Biochemist: A lone tryptophan, flanked by an aspartate and an asparagine, marks this site on a BrnT family toxin from Paracoccaceae.

The target is: MTRLFTWDETKRLKTLEKHGLDFLDVISIFAADHLIIPARSDAEDRFAAIADWNGIMVAVFFTIRGDTTRIITARRARRHERNLYQTLYTRRDQENGIPH

The starting nanobody is: EVQLLESGGGEVQPGGSLRLSCAASGFTFSDAIMSWYRQAPGKQREWVSVIALTGNTNYAESVKGRFTISRDNAKNTLYLQMSSLRAEDTAVYYCAKFLYGLGGAPGGLAYYWGQGTLVTVKP

A model of the two together, with the target as the first chain:
């Protein structure tokens, strides 16, 4: 059984045009290092996945519907989101100077 | 059933090269996001590289410029070309097929991986 990502194709194309981020690429962050945080929505539980994709810190917004992950939108991560990610994945560099 | 079989590990000198392979079966390989992970003795398993459905790739900072992930969909095989190997690259390397899990964001990921192949970089 294959897990499915879904999205609105018009939104995918608009996001690619506006931000240079293709949903077909950025969903790969779920198979790599990422940080999931809650995102606000009145209609449903939403989440943002924060990760480094080829040197660009991204925020991918999604919801879970049964066996499907629905991608809502994606954008470059904001400073606070980048800081949270870096705390999780690079915290030892700042105190001990140990390289990655 | 999903099966992933890693091979190509072994002993190598610092600065050396190895190519790891992962033979996959039991699923439509071209529809899967595939990754490599590794686990050094006494450490937690860590992500190494991912290849997207588009063929675009990403890497952990510690391996960028030295490792190259690729896939051959006709052969149902995932590869990791490793070069400029260092002692800290010593680990068991795992091929992984990812399913994004149903349990919500925290801890909801489900995935398959094989038994691993050992890479040892010796002085």
């Amino acid at each position: 059984m294959t897990r499915l990502f879904t999205w609105d194709e018009t939104k995918r194309l608009k996001t690619l045009e506006k931000h240079g981020l293709d949903f077909l690429d950025v969903i790969s962050i779920f198979a790599a290092d990422h940080l999931i945080i809650p995102a606000r929505s009145d209609a449903e539980d939403r989440f943002a996945a924060i990760a480094d994709w080829n040197g660009i810190m991204v925020a991918v917004f999604f919801t879970i519907r049964g066996d499907t992950t629905r991608i809502i939108t994606a954008r470059r991560a904001r400073r606070h989101e980048r800081n949270l990610y870096q705390t999780l994945y690079t915290r030892r560099d700042q105190e001990n100077g140990i390289p990655h | 059933e999903v099966q992933l079989l890693e091979s190509g590990g072994g002993e190598v000198q610092p600065g050396g090269s190895l190519r790891l392979s992962c033979a996959a079966s039991g699923f439509t390989f071209s529809d899967a996001i595939m990754s490599w992970y590794r686990q050094a003795p006494g450490k937690q398993r860590e992500w190494v590289s991912v290849i997207a459905l588009t063929g675009n790739t990403n890497y952990a900072e510690s391996v960028k410029g030295r490792f190259t992930i690729s896939r051959d969909n006709a052969k149902n095989t995932l590869y990791l070309q490793m070069s400029s190997l260092r002692a800290e690259d010593t680990a068991v390397y795992y091929c992984a097929k990812f399913l994004y899990g149903l349990g919500g964001a925290p801890g909801g990921l489900a995935y398959y991986w094989g038994q691993g192949t050992l890479v040892t970089v010796k002085p």

How do they meet?

Structural biologist: Every structure and outcome here reflects a model's prediction of the interface, with nothing measured at the bench. The nanobody's CDR2 loop lies against that tryptophan, Trp53, and hydrogen bonds to target Asp25. In CDR1, Ser35 hydrogen bonds to the backbone of target Ala31, while CDR3 covers a nonpolar patch around target Phe5 and Phe30.

Biochemist: Take each nanobody variant against the best so far, the parent sequence. What does aspartate 31 to isoleucine do?

Structural biologist: It comes out behind in the prediction. The aspartate only grazes target Thr2, and isoleucine finds no steady partner, although binder Val50 gains contact with target Ser28. Leaving a greasy side chain exposed may be the cost.

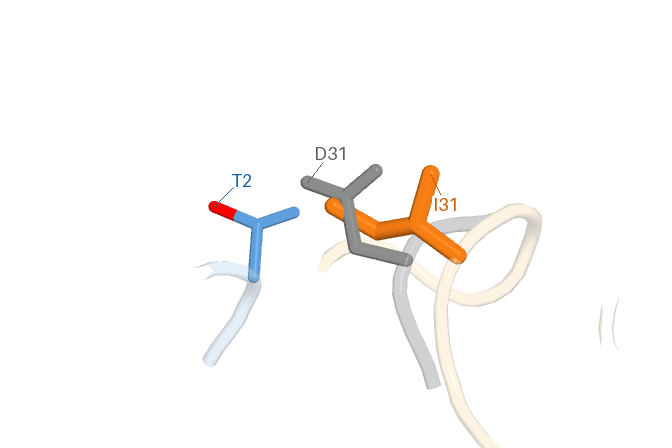
Aspartate 31 to isoleucine near target Thr2, with the old side chain gray, the new one orange and the target blue. Only one of the repeated predictions is pictured each time, with dashes for its possible hydrogen bonds; only those that persist from model to model count as bonds in the text.

Biochemist: And isoleucine 33 to arginine?

Structural biologist: That is predicted to destabilize the complex greatly. Isoleucine rests against target Ile27, Ser28 and Ala31, whereas the variant cannot be placed reliably. A long, charged side chain probably suits this largely nonpolar helical surface poorly.

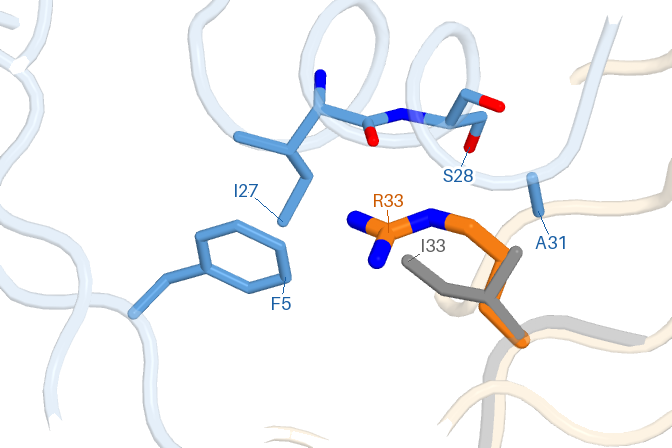
Isoleucine 33 to arginine, overlaid on the parent pose by target Ile27, Ser28 and Ala31.

Biochemist: What about serine 35 to phenylalanine, leucine 53 to phenylalanine and leucine 99 to glutamine together?

Structural biologist: They are computed to be highly unfavorable, with no dependable binding arrangement. In the parent, the serine bonds to target Ala31, while the leucines merely brush target Ser28 and Met1, respectively. Losing that bond could matter, but the mutations cannot be separated here.

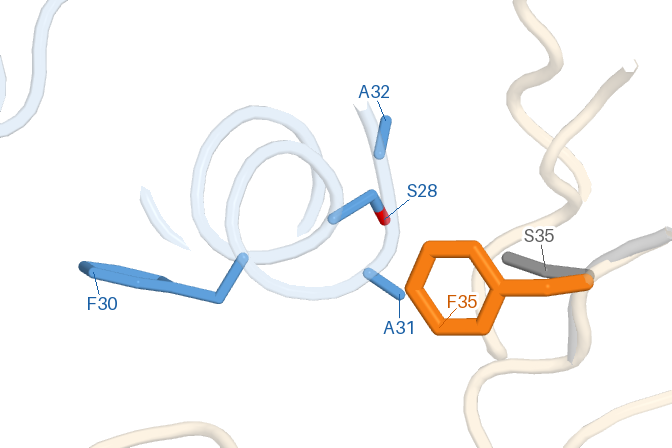
Serine 35 to phenylalanine, overlaid on the parent pose by target Ala31 and Ala32.

Biochemist: How does alanine 52 to leucine fare?

Structural biologist: It is expected to reduce affinity sharply. Alanine sits just within reach of target Leu24, Asp25, Ser28 and Trp53, and with leucine the docking becomes uncertain. Those light contacts may describe a tight space with no room for a larger residue.

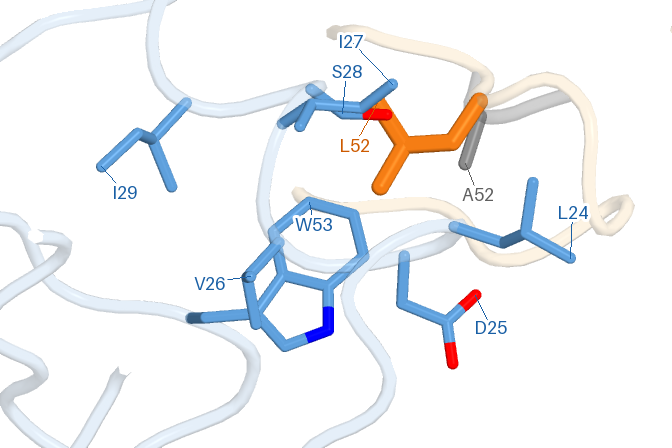
Alanine 52 to leucine, overlaid on the parent pose by target Leu24, Asp25, Ser28 and Trp53.

Biochemist: In CDR3, what about leucine 102 to tryptophan?

Structural biologist: It falls far behind in the prediction. Leucine only skims target Arg3 and Asp67, yet the variant has no convincing placement. The bulky indole might crowd the target or reshape the loop; the contacts alone don't explain it.

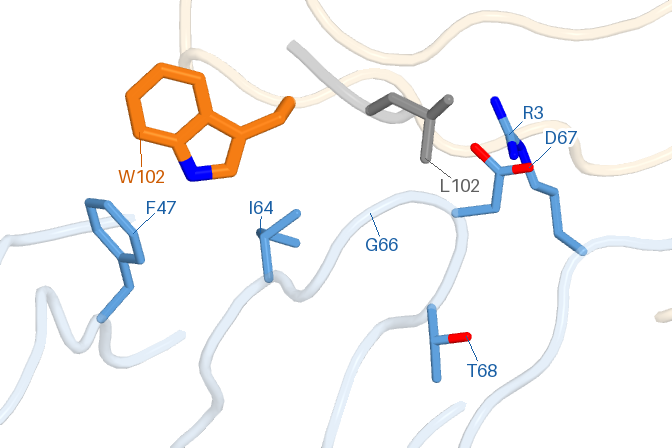
Leucine 102 to tryptophan, overlaid on the parent pose by target Arg3 and Asp67.

Biochemist: And glycine 101 to aspartate?

Structural biologist: Predicted affinity is about the same, so the parent stays. Glycine lightly touches target Arg3, but aspartate forms no lasting contact despite their opposite charges. Binder Tyr100 also loses its contact with target Phe30.

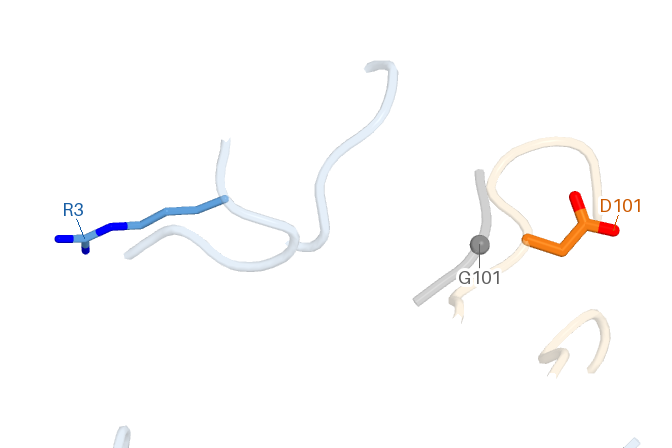
Glycine 101 to aspartate near target Arg3.

Biochemist: What does serine 35 to asparagine do alone?

Structural biologist: It is predicted to destabilize the complex severely. Serine's hydrogen bond to the target Ala31 backbone gives way to an unresolved interface. Asparagine can hydrogen bond too, so the position seems to need serine's small size and particular geometry.

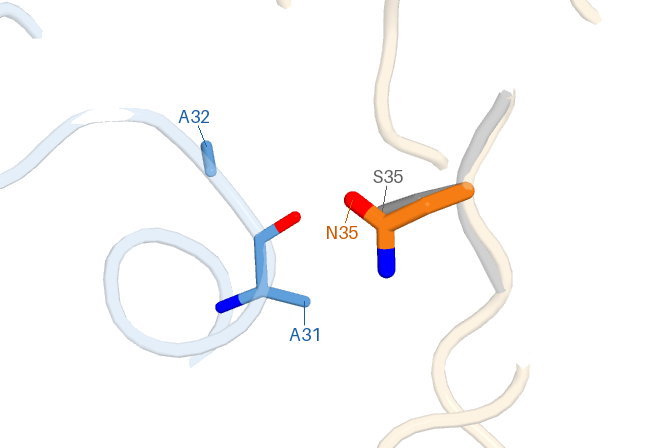
Serine 35 to asparagine, overlaid on the parent pose by target Ala31 and Ala32.

Biochemist: How about tyrosine 111 to phenylalanine?

Structural biologist: That is expected to enhance affinity, and it becomes the parent sequence. Tyrosine has no steady target contact, whereas phenylalanine settles against target Ala31, though binder Tyr100 loses target Phe30. Without the hydroxyl, the ring presumably sits more easily beside a nonpolar alanine.

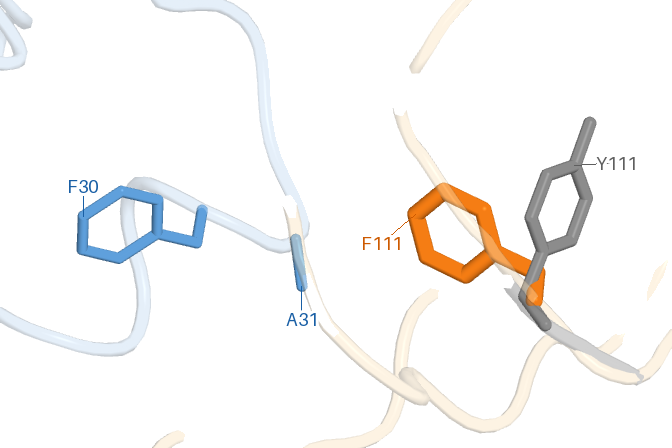
Tyrosine 111 to phenylalanine near target Phe30 and Ala31.

Biochemist: And threonine 54 to isoleucine?

Structural biologist: It is computed to be strongly unfavorable. Threonine lies against target Leu24 and Asp25 and hydrogen bonds to the latter; with isoleucine, no trustworthy pose emerges. Isoleucine is similarly branched but larger and lacks the hydroxyl, which likely deprives that carboxylate of a partner.

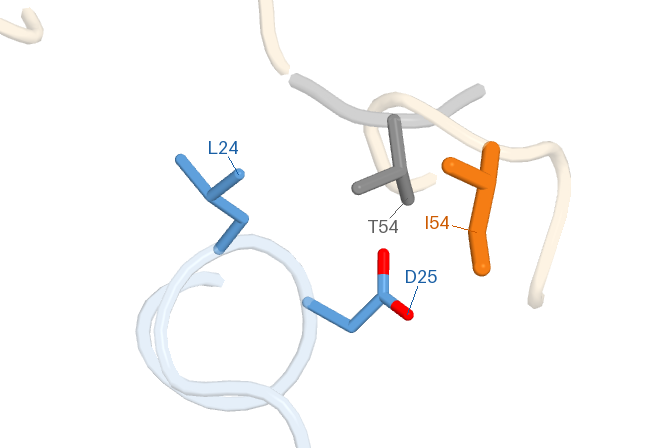
Threonine 54 to isoleucine near target Leu24 and Asp25.

Biochemist: What about combining phenylalanine 98 to leucine, tyrosine 100 to phenylalanine and phenylalanine 111 to leucine?

Structural biologist: The set is predicted to stabilize the complex and is carried forward. Leu98 keeps the contacts with target Leu4, Phe5, Phe30 and Ala31, and Leu111 keeps target Ala31. Phe100 presses against target Leu4 and Asp67, which tyrosine only grazes. The pose shifts, with binder Ser35 nestling against target Ala31 and binder Leu109 leaving target His34. Trimmer side chains may allow a closer fit, but no single mutation can take the credit.

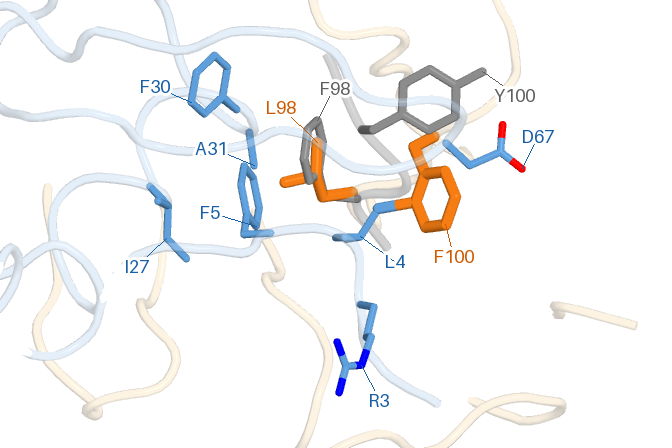
Phenylalanine 98 to leucine and tyrosine 100 to phenylalanine near target Leu4, Phe5, Phe30 and Asp67.

Biochemist: And serine 35 to valine, threonine 57 to isoleucine and phenylalanine 100 to methionine?

Structural biologist: They come out far behind in the prediction, leaving the docking unsettled. In the parent, serine bonds to target Ala31, the threonine's backbone bonds to target Asn54, and phenylalanine meets target Leu4 and Asp67. Valine's lack of a hydroxyl is a plausible cause, though not an isolated one.

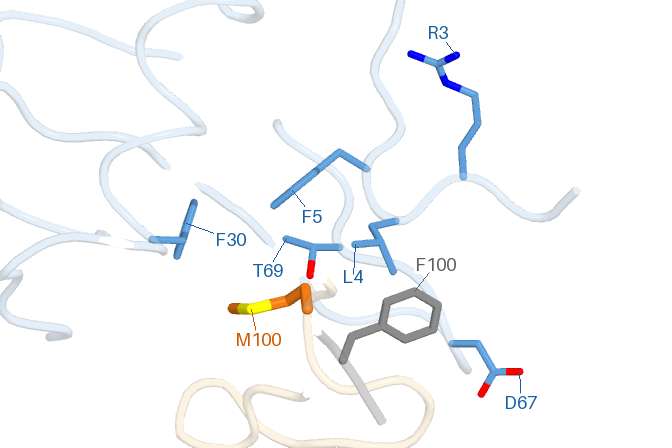
Phenylalanine 100 to methionine near target Leu4, Phe5 and Asp67.

Biochemist: What of serine 35 to lysine, alanine 52 to glycine and glycine 101 to serine?

Structural biologist: A large drop in affinity is expected. The original residues meet target Ala31, Trp53 and, faintly, Asp67, respectively, while the variant has no reliable placement. Lysine may be too long and glycine gives up a packing methyl group, but their shares are unknown.

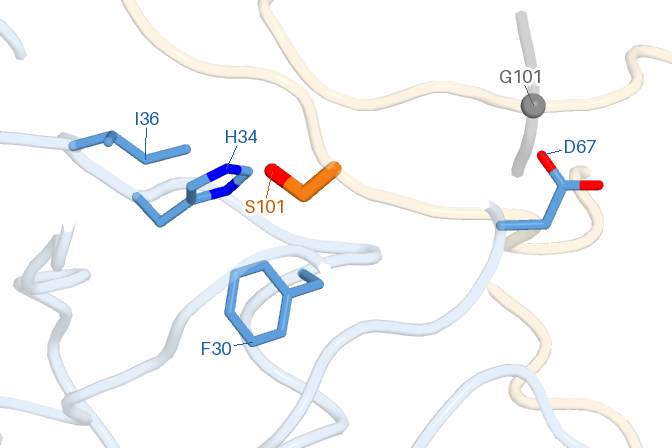
Glycine 101 to serine, overlaid on the parent pose by target Phe30, His34 and Asp67.

Biochemist: How about alanine 52 to serine, glycine 104 to threonine and leucine 109 to glycine?

Structural biologist: Together they are computed to be very unfavorable, and the pose shifts. Ser52 trades contact with target Trp53 for a hydrogen bond to target Asp25, against which binder Thr54 stops packing. Position 104 has no steady contact either way. Leucine's cover of target Phe5 and Phe30 disappears, with glycine just brushing target His34. Uncovering those rings plausibly contributes.

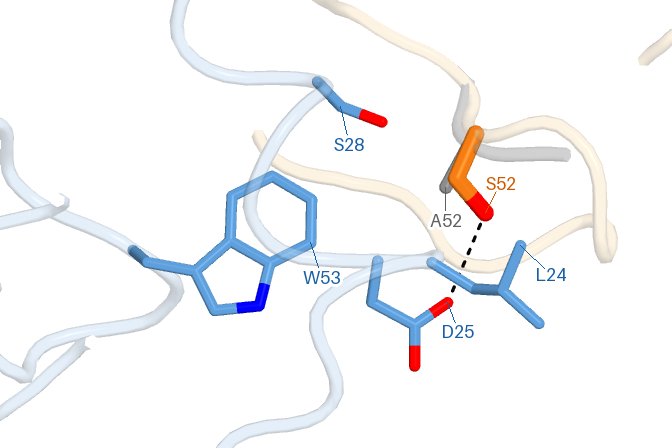
Alanine 52 to serine in the combined variant, near target Asp25 and Trp53.

Biochemist: And alanine 52 to serine by itself?

Structural biologist: It comes out behind in the prediction, though less than the combination does. Serine keeps target Trp53 and bonds to target Asp25, and binder Ala105 gains target Phe47. However, binder Thr54 loses packing against target Asp25, while target Asn54 loses its bond to binder Thr57 and its packing with binder Asn58. The new hydrogen bond apparently costs its neighbors more than it returns.

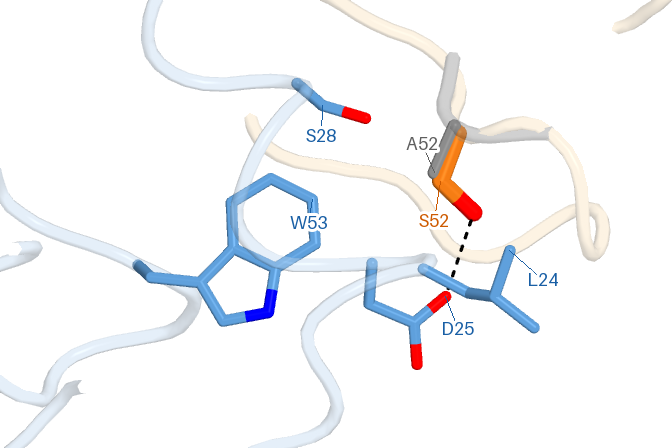
Alanine 52 to serine near target Leu24, Asp25, Ser28 and Trp53.

Biochemist: What does leucine 99 to glutamate do?

Structural biologist: It is computed to be favorable and joins the parent sequence. Either residue only skims target Leu4, so direct contact doesn't explain this. Elsewhere, binder Tyr37, Lys43 and Leu109 gain target Ala31, Asn96 and Leu4, respectively, while binder Thr54 loses packing against target Asp25. The benefit may be indirect.

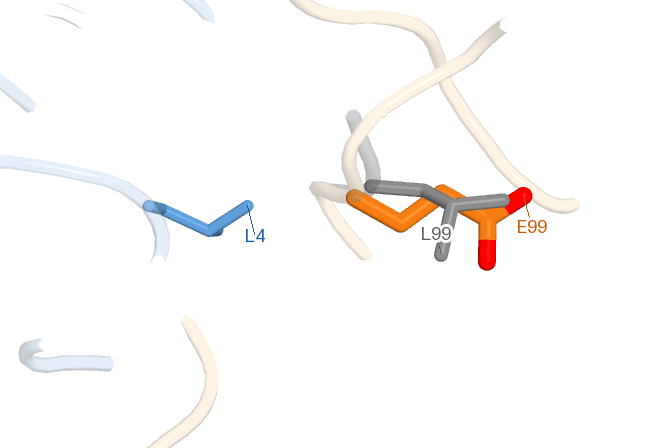
Leucine 99 to glutamate near target Leu4.

Biochemist: And leucine 111 to threonine?

Structural biologist: That is predicted to destabilize the complex. Leucine rests on target Ala31, but threonine makes no steady contact, probably being too short and polar. Binder Tyr37 and Lys43 also lose their new packing, although binder Phe100 picks up target Leu4.

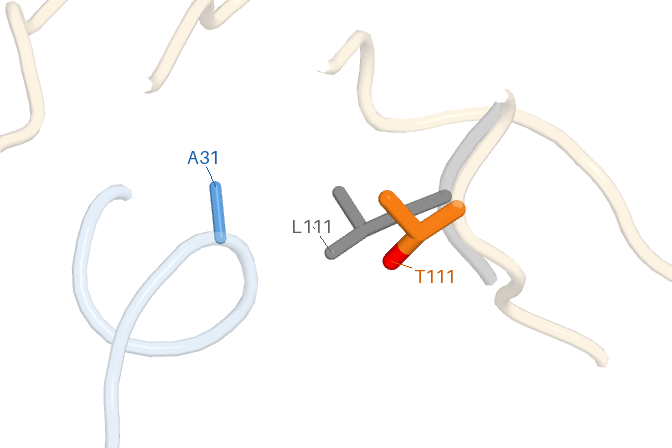
Leucine 111 to threonine near target Ala31.

Biochemist: How about the nanobody's alanine 32 to tryptophan?

Structural biologist: It comes out roughly level in the prediction, so alanine stays. Tryptophan reaches target Leu4, where alanine has no steady partner. Binder Phe100 and Pro106 gain target Leu4 and Phe47, respectively, but binder Tyr37 loses packing against target Ala31. The changes may offset each other.

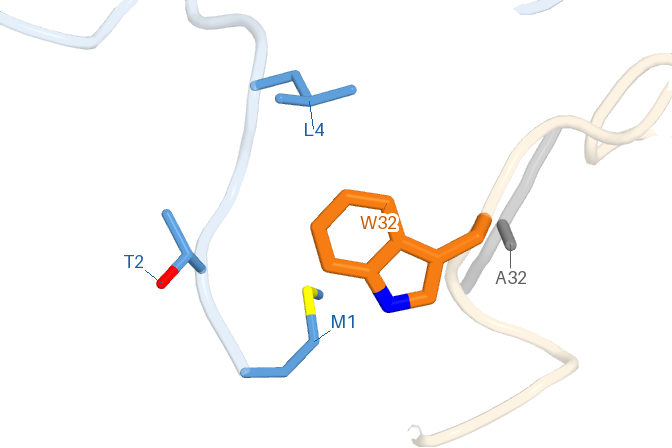
Alanine 32 to tryptophan near target Met1, Thr2 and Leu4.

Biochemist: Which design is best overall?

Structural biologist: The one carrying phenylalanine 98 to leucine, leucine 99 to glutamate, tyrosine 100 to phenylalanine and tyrosine 111 to leucine. It comes out far ahead of the start in the prediction, with a confidently modelled interface.

Its sequence is: EVQLLESGGGEVQPGGSLRLSCAASGFTFSDAIMSWYRQAPGKQREWVSVIALTGNTNYAESVKGRFTISRDNAKNTLYLQMSSLRAEDTAVYYCAKLEFGLGGAPGGLALYWGQGTLVTVKP

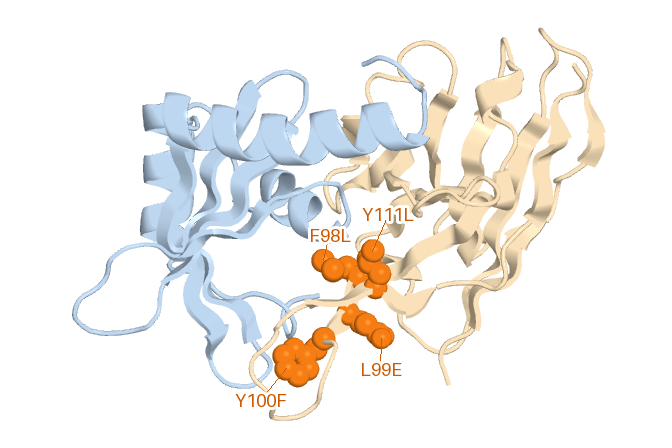
The final complex, with the target pale blue, the binder pale orange and side chains differing from the start as orange spheres.

Biochemist: So what does this target want from a binder?

Structural biologist: The predictions favor nonpolar cover for target Leu4, Phe5, Phe30 and Ala31, supplied by binder Leu98, Leu109 and Leu111, with Phe100 nearby and glutamate preferred to leucine at 99. Binder Ile33, Trp47 and Val50 extend the packing along the target's helix and the loop after it.

They also favor precise polar partners: binder Ser35 and Tyr37 for the target Ala31 backbone, binder Thr54 and Asn56 for target Asp25, and binder Thr57 and Asn58 around target Asn54. Beside target Trp53, a small nonpolar alanine suits binder position 52.

In the binder, they argue against arginine at 33, larger residues at 35, 52 or 102, isoleucine in place of the hydroxyl-bearing Thr54, and a short polar residue at 111. An added contact is no guarantee of better predicted affinity, especially when neighboring contacts give way.